Designing a minibinder against a DUF6362 family protein

This site on a DUF6362 family protein from Rhodobacterales poses a mixed chemical problem. Its helices set nonpolar side chains among charged ones, beside proline-rich loops, so a binder must cover greasy surface without stranding charges away from water.

Target: MANDWTRAMVADRLDLAADVMRSLPPVRPQGFVSTWPEYTYSFADHVEQEPRMKKPLPSPRMITQADEAMLWLRWMDKDISQILWARANRKAWKGICWAHGVSRATANRRHEYGLAVIVWKLNGRTVPRKRSMEFVIGKTV

Starting binder, a 70-residue helical protein: SRAEFAYFMLVLRRISSKAGEDAERERDEIEDKYRRLLAGAKSEEEFKRVADEGIAEAKALILRIVFEDQ

Co-folded model of the target and the binder:
């Protein structure tokens, strides 16, 4: 399906995926009463969420969206996808630059490029292999 | 922890099914291992400890699948 995905929408989905992976809040039920038996795949689809002060449990739709977003990271070189994932986990640019051995400008460019690659693919386009990162970024919103 | 375990196993199942036979085999091994360990847990404390270990293994495999190496 042709969509009007933007780089910001992609970043939002990666943020969601990072939230899912970082935690569901551990449930400490009163008296440790578990209502979550080991079920098949549909378990999350039928879960009644308990209120929590920090975060609600993800809905089945949010889990599906998180799964899809994580698979997008496989569409690019690892050094690019690792920067996207680091930013989705709120890592500071300074740490990213040190870990990857690049300048802030280069890290920012790679981040925008990774988002753009995902946008191209979600909008039904093929990412050209012989064009600059700037070209790929510039063809997305 | 039981809810968290179930969610990560669902995430693992969905991601591994898109990543190929090796990922599915590793997923099946984790599922089989923890199904048996959880069924054998004799206390809520043991169950939680085993579930937390299963969550850690599932998260590690998910990230390996996403980034294609260890």
């Amino acid at each position: 399906m042709a969509n009007d995905w933007t780089r910001a929408m992609v970043a939002d989905r990666l943020d969601l995926a990072a939230d899912v992976m970082r935690s569901l809040p551990p449930v400490r039920p009163q008296g440790f009463v578990s209502t979550w038996p080991e079920y098949t795949y549909s378990f999350a689809d039928h879960v009644e969420q308990e209120p929590r002060m920090k975060k609600p449990l993800p809905s089945p739709r949010m889990i599906t969206q998180a799964d899809e977003a994580m698979l997008w990271l496989r569409w690019m070189d690892k050094d690019i996808s690792q920067i996207l994932w680091a930013r989705a986990n709120r890592k500071a640019w300074k740490g990213i630059c040190w870990a990857h051995g690049v300048s802030r400008a280069t890290a920012n460019r790679r981040h925008e490029y990774g988002l753009a690659v995902i946008v191209w693919k979600l909008n039904g386009r093929t990412v050209p292999r012989k064009r600059s990162m700037e070209f790929v970024i510039g063809k997305t919103v | 922890s039981r809810a968290e375990f179930a969610y990560f196993m669902l995430v693992l199942r969905r991601i591994s099914s898109k990543a190929g036979e090796d990922a599915e085999r590793e997923r099946d091994e984790i599922e089989d291992k923890y199904r048996r360990l959880l069924a054998g847990a004799k206390s809520e404390e043991e169950f939680k400890r085993v579930a937390d270990e299963g969550i850690a293994e599932a998260k590690a495999l998910i990230l390996r699948i996403v980034f294609e190496d260890q």

Every structure and binding outcome here comes from computation, not experiment. All mutations are in the binder, and each candidate is built on and compared with the best design so far.

Does Tyr7→Phe improve the fit with the target?

Prediction: Yes, binding improves. The ring keeps its contacts with target Leu24 and Ile63 and adds Val20 as the pose shifts. Dropping the hydroxyl probably suits these nonpolar neighbours. Phe7 is carried forward.

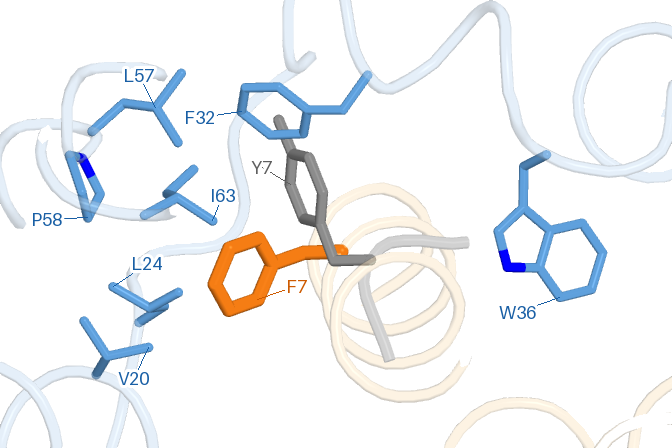
Tyr7→Phe near target Val20, Leu24 and Ile63, with the old side chain gray, the new one orange and target residues blue. These views use one predicted model apiece and draw its polar contacts as dashes; the description keeps to bonds found in a majority of the models.

Does Phe7→Trp/Phe67→Asn retain, exceed or fall short of the binding of the best design so far?

Prediction: It falls far short, with no reliable pose. Tryptophan may crowd the patch around target Leu24, while small, polar asparagine cannot replace the ring lying against target Leu73, Lys78, Ser81, Gln82 and Trp85. Either could be responsible.

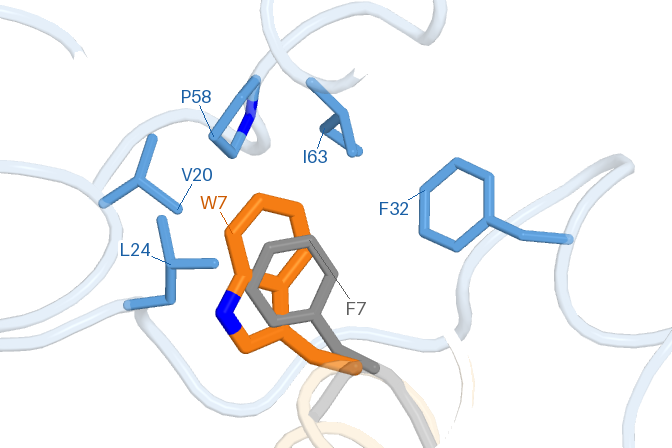
Phe7→Trp, overlaid on the earlier pose, near target Val20, Leu24 and Ile63.

After Arg35→Gln/Lys59→Arg/Ile62→Thr, how well does the binder bind?

Prediction: Probably far less well, and its placement is uncertain. Binder Arg35 contacted target Tyr39, Lys59 hydrogen-bonded to the backbone of target Met21, and Ile62 lay against target Met21 and Met70. Polar threonine may suit those methionines poorly, but no mutation is isolated.

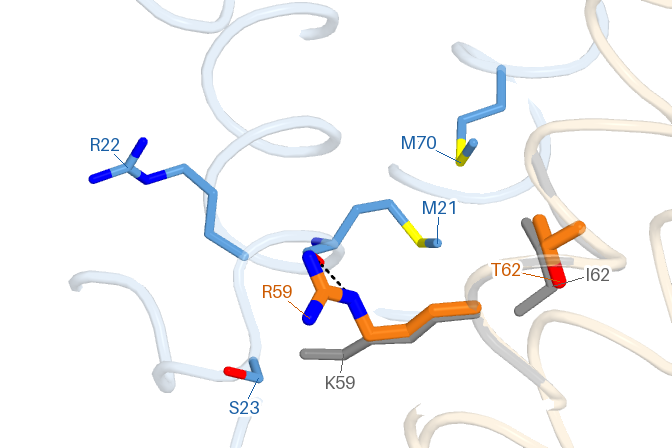
Lys59→Arg/Ile62→Thr near target Met21 and Met70.

Does Ser1→Leu/Arg35→Met/Glu44→Ser compromise binding?

Prediction: Yes, binding weakens, and no dependable pose emerges. Binder Ser1 had no lasting contact and Glu44 only grazed target Val47. Arg35 had more to lose, including a hydrogen bond with target Tyr39, but that involved backbone, so the cause is unclear.

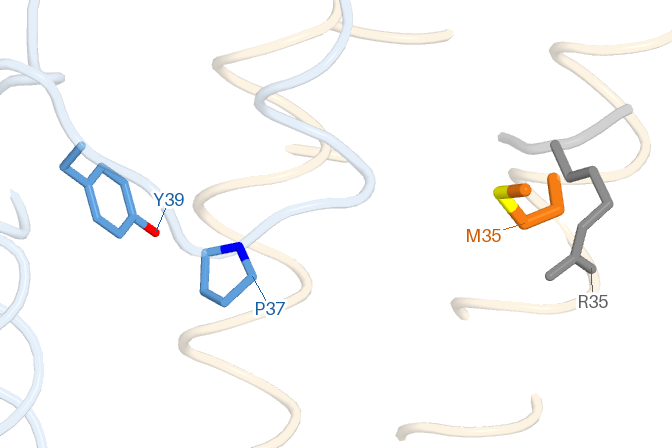
Arg35→Met near target Pro37 and Tyr39.

Is binding worse after Leu10→Ile/Asp69→Glu?

Prediction: No, it is about the same. The pose shifts, position 10 leaves target Phe32, and position 69 loses its salt bridge to target Lys78. Neither contact appears essential, and the candidate is not kept.

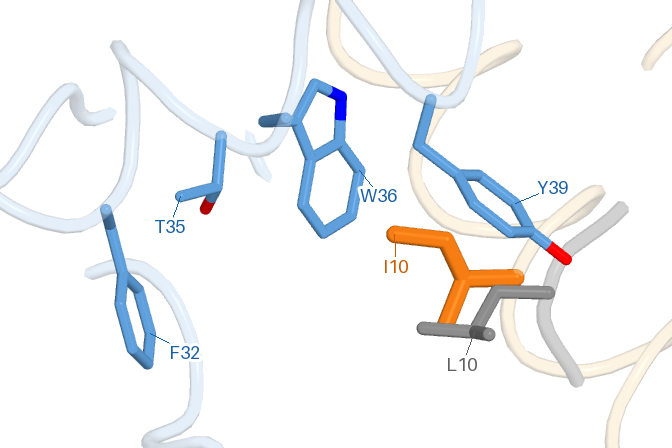
Leu10→Ile near target Phe32 and Trp36.

Does Leu10→Ile/Phe67→Tyr make the surfaces more complementary?

Prediction: No, binding worsens sharply, with no convincing pose. Ile10 was tolerated in the previous pairing, so suspicion falls on Tyr67, though it is not tested alone. Its hydroxyl may fit badly where phenylalanine met target Leu73 and Trp85.

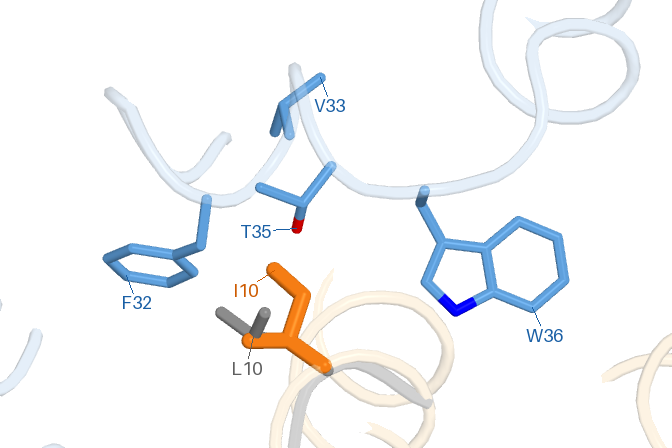
Leu10→Ile, overlaid on the earlier pose, near target Phe32 and Trp36.

Does Met9→Glu/Arg13→Glu/Phe67→Leu match, beat or trail the best design so far?

Prediction: It trails. In a shifted pose, binder Glu9 gains hydrogen bonds to target Ser34 and Trp36, while position 13 loses a faint touch on target Thr35. Binder Leu67 still meets target Ser81, Gln82 and Trp85 but misses Leu73 and Lys78. The lost packing may outweigh the new bonds.

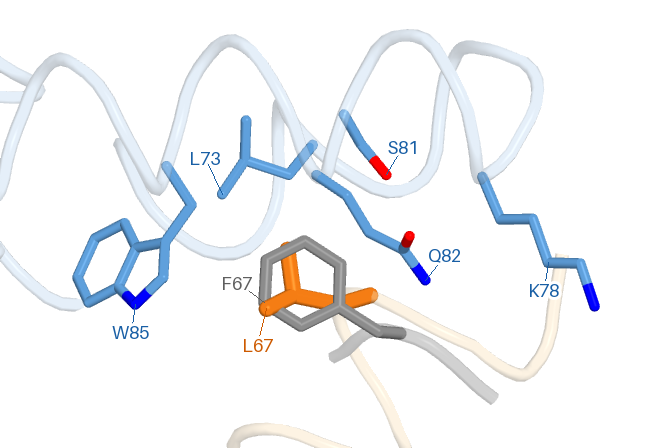
Phe67→Leu near target Leu73, Lys78, Ser81, Gln82 and Trp85.

How well does the binder bind after Ile15→Phe?

Prediction: Probably less well. The ring adds target Met70 to the existing Asp67 and Leu71 contacts, but the binder moves, gaining contacts at target Leu24 and Pro25 and losing others at Val20, Met21 and Trp36. The extra bulk may force a poorer overall fit.

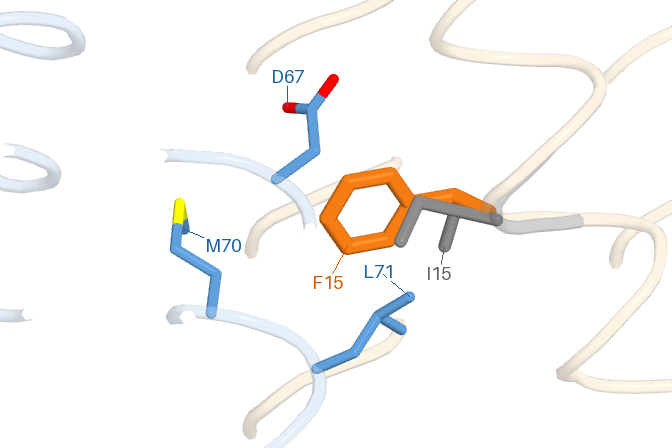
Ile15→Phe near target Asp67, Met70 and Leu71, with the old binder overlaid on the new pose.

Is binding compromised by Phe8→Leu/Arg14→Gln/Glu44→Lys?

Prediction: Yes, severely, and the binder finds no clear position. Binder Phe8 rested on target Met21, Arg14 formed a salt bridge with target Asp67, and Glu44 was peripheral. Neutral glutamine cannot pair charges with that aspartate, one possible cause among three changes.

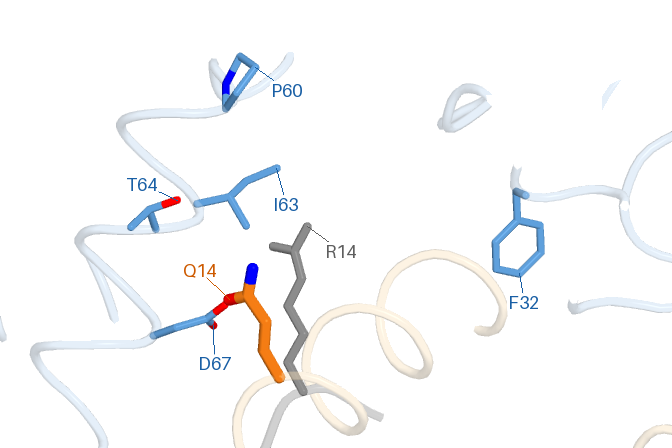
Arg14→Gln near target Ile63, Thr64 and Asp67.

Does the design bind worse after Lys59→Glu/Phe67→Met?

Prediction: Yes, far worse, with no trustworthy pose. Glutamate's side chain cannot donate a hydrogen bond to the backbone of target Met21 as lysine's can, and methionine offers target Trp85 no flat ring. Both losses could matter.

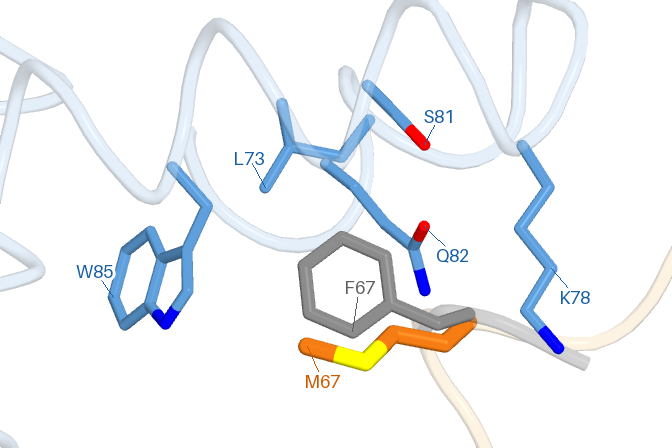
Phe67→Met, overlaid on the earlier pose, near target Leu73, Gln82 and Trp85.

Does Met9→Leu/Lys18→Arg/Leu63→Val improve complementarity?

Prediction: No, binding drops steeply and the pose is unresolved. Binder Met9 touched target Trp36, Lys18 touched target Leu71, and Leu63 spanned target Met21 and Trp85. Valine may be too short for that span, though the three effects cannot be separated.

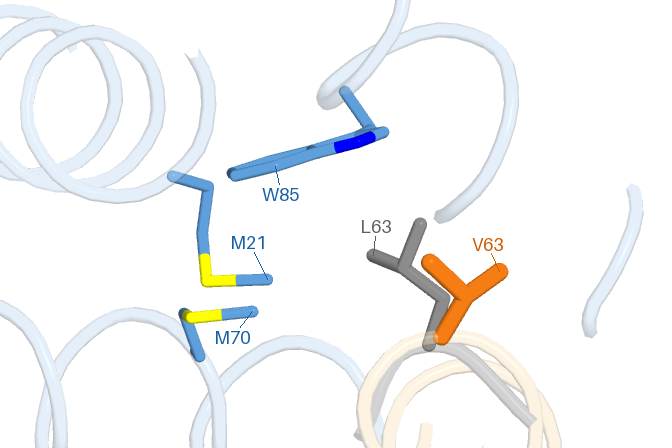
Leu63→Val, overlaid on the earlier pose, near target Met21, Met70 and Trp85.

Does Phe8→Ser/Lys18→Arg/Ala19→Leu retain, exceed or fall short of the best binding so far?

Prediction: It exceeds it by a wide margin. Position 8 leaves target Met21 and brushes Leu24 and Pro25. Binder Arg18 reaches target Asp67 as well as Leu71, while Leu19 only skims target Leu71 and Arg74.

The binder resettles, giving up target Trp36 and Val20 contacts while its Glu4, Phe7 and Val11 gain target Pro25, Leu57 and Leu24, respectively. A smaller residue 8 may let the first helix approach these loops, and arginine suits the aspartate, but the credit belongs to the set. All three are carried forward.

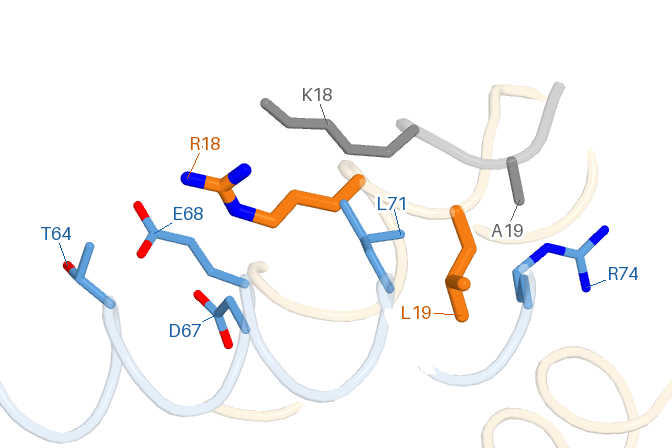
Lys18→Arg/Ala19→Leu near target Asp67, Leu71 and Arg74.

On this new background, how well does Ile15→Phe bind?

Prediction: Probably far less well. Isoleucine lightly touched target Met21, Asp67 and Met70, whereas phenylalanine presses on all three and on Ala66. Added contact again brings no benefit, suggesting too little room for a ring.

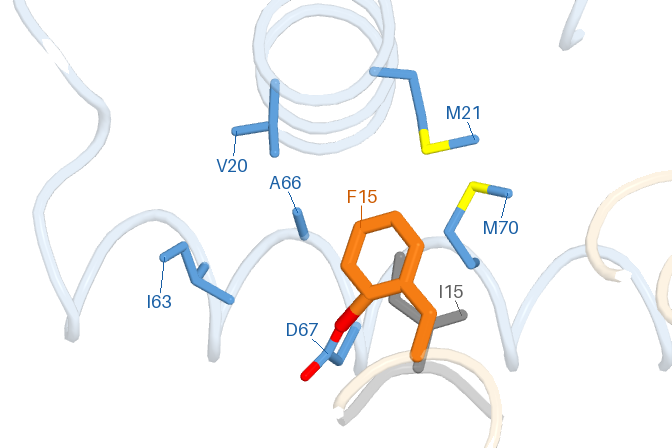
Ile15→Phe near target Met21, Ala66, Asp67 and Met70.

Does Ser8→Glu/Arg18→Leu/Leu63→Asn undermine binding?

Prediction: Yes, heavily, leaving no credible pose. The mutations put a charge near target Leu24, remove the positive partner of target Asp67, and offer a polar amide to target Trp85. Each is a plausible mismatch.

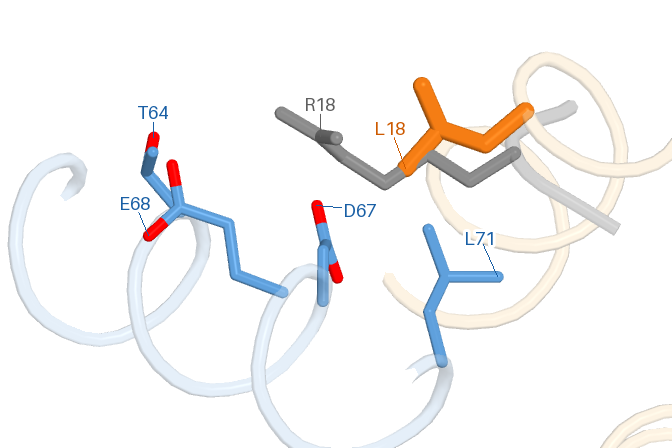
Arg18→Leu, overlaid on the earlier pose, near target Asp67, Glu68 and Leu71.

Is the binder weaker after Arg14→Phe/Gly40→Lys?

Prediction: No, it binds better. Position 14 loses a hydrogen bond to target Thr64 but stays against Ile63, a natural partner for a nonpolar ring. Binder Glu4 and Phe7 pick up target Pro26, while contacts with Pro25 are lost. Position 40 has no persistent target contact before or after, though lysine favors a helix more than glycine does. Either mutation could help, and both are carried forward.

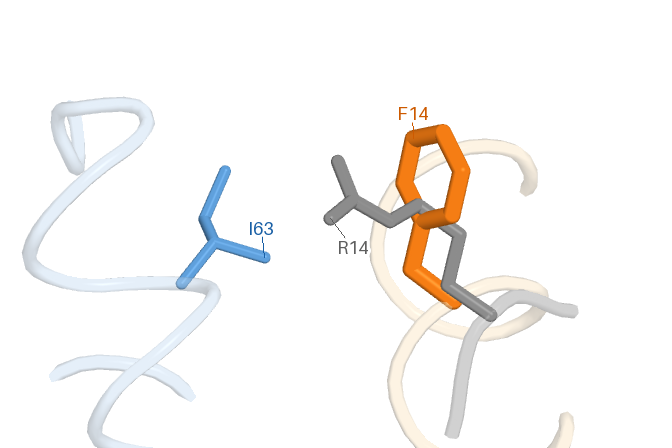
Arg14→Phe near target Ile63, with the old binder overlaid on the new pose.

Does Ile62→Val/Leu63→Val/Val66→Ile give a better fit?

Prediction: No, binding worsens greatly. Binder Val62 keeps target Met21, and Ile66 keeps target Met70 and Leu73 while adding a backbone hydrogen bond to Arg74. However, binder Val63 only grazes target Trp85, and Phe7 loses target Leu24 and Pro26. Even small size changes in this helix seem able to disturb packing across the interface.

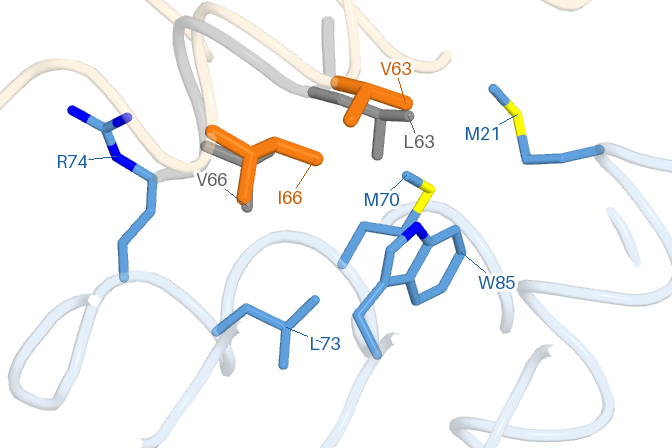
Val66→Ile/Leu63→Val near target Met21, Met70, Leu73, Arg74 and Trp85.

The best design overall carries Tyr7→Phe/Phe8→Ser/Arg14→Phe/Lys18→Arg/Ala19→Leu/Gly40→Lys. It is predicted to bind far better than the starting design, with a confidently modelled interface.

Final binder: SRAEFAFSMLVLRFISSRLGEDAERERDEIEDKYRRLLAKAKSEEEFKRVADEGIAEAKALILRIVFEDQ

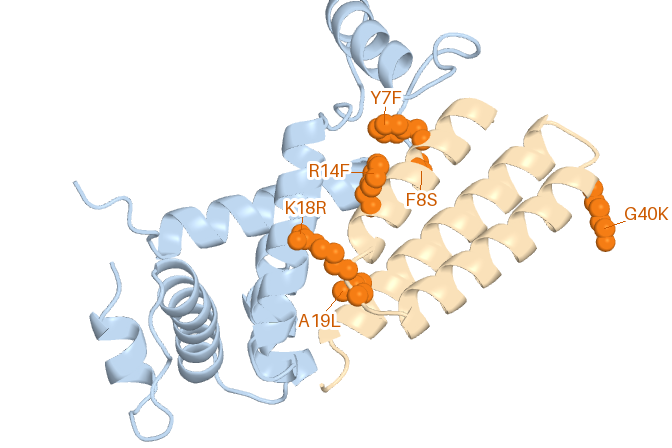
The final complex, with the target pale blue, the binder pale orange and side chains that differ from the start as orange spheres.

What does this target want from a binder? The predictions favor two largely nonpolar helical faces with well-placed positive charges. On the first helix, binder Phe7 covers target Leu24, Pro26, Leu57 and Pro58, beside a small Ser8. Binder Val11 and Phe14 meet target Ile63, and Leu12 meets target Met21 and Leu24. Just beyond, binder Arg18 forms a salt bridge with target Asp67.

On the third helix, binder Lys59 hydrogen-bonds to the backbone of target Met21 and Leu24. Binder Ile62 covers target Met21, Val66 covers target Met70 and Leu73, and Leu63 and Phe67 share target Trp85.

The predictions argue most directly against a bulky ring at binder position 15. They also discourage replacing Lys59 or Phe67, or making positions 62 and 63 shorter or polar, although those changes are only tested in combination.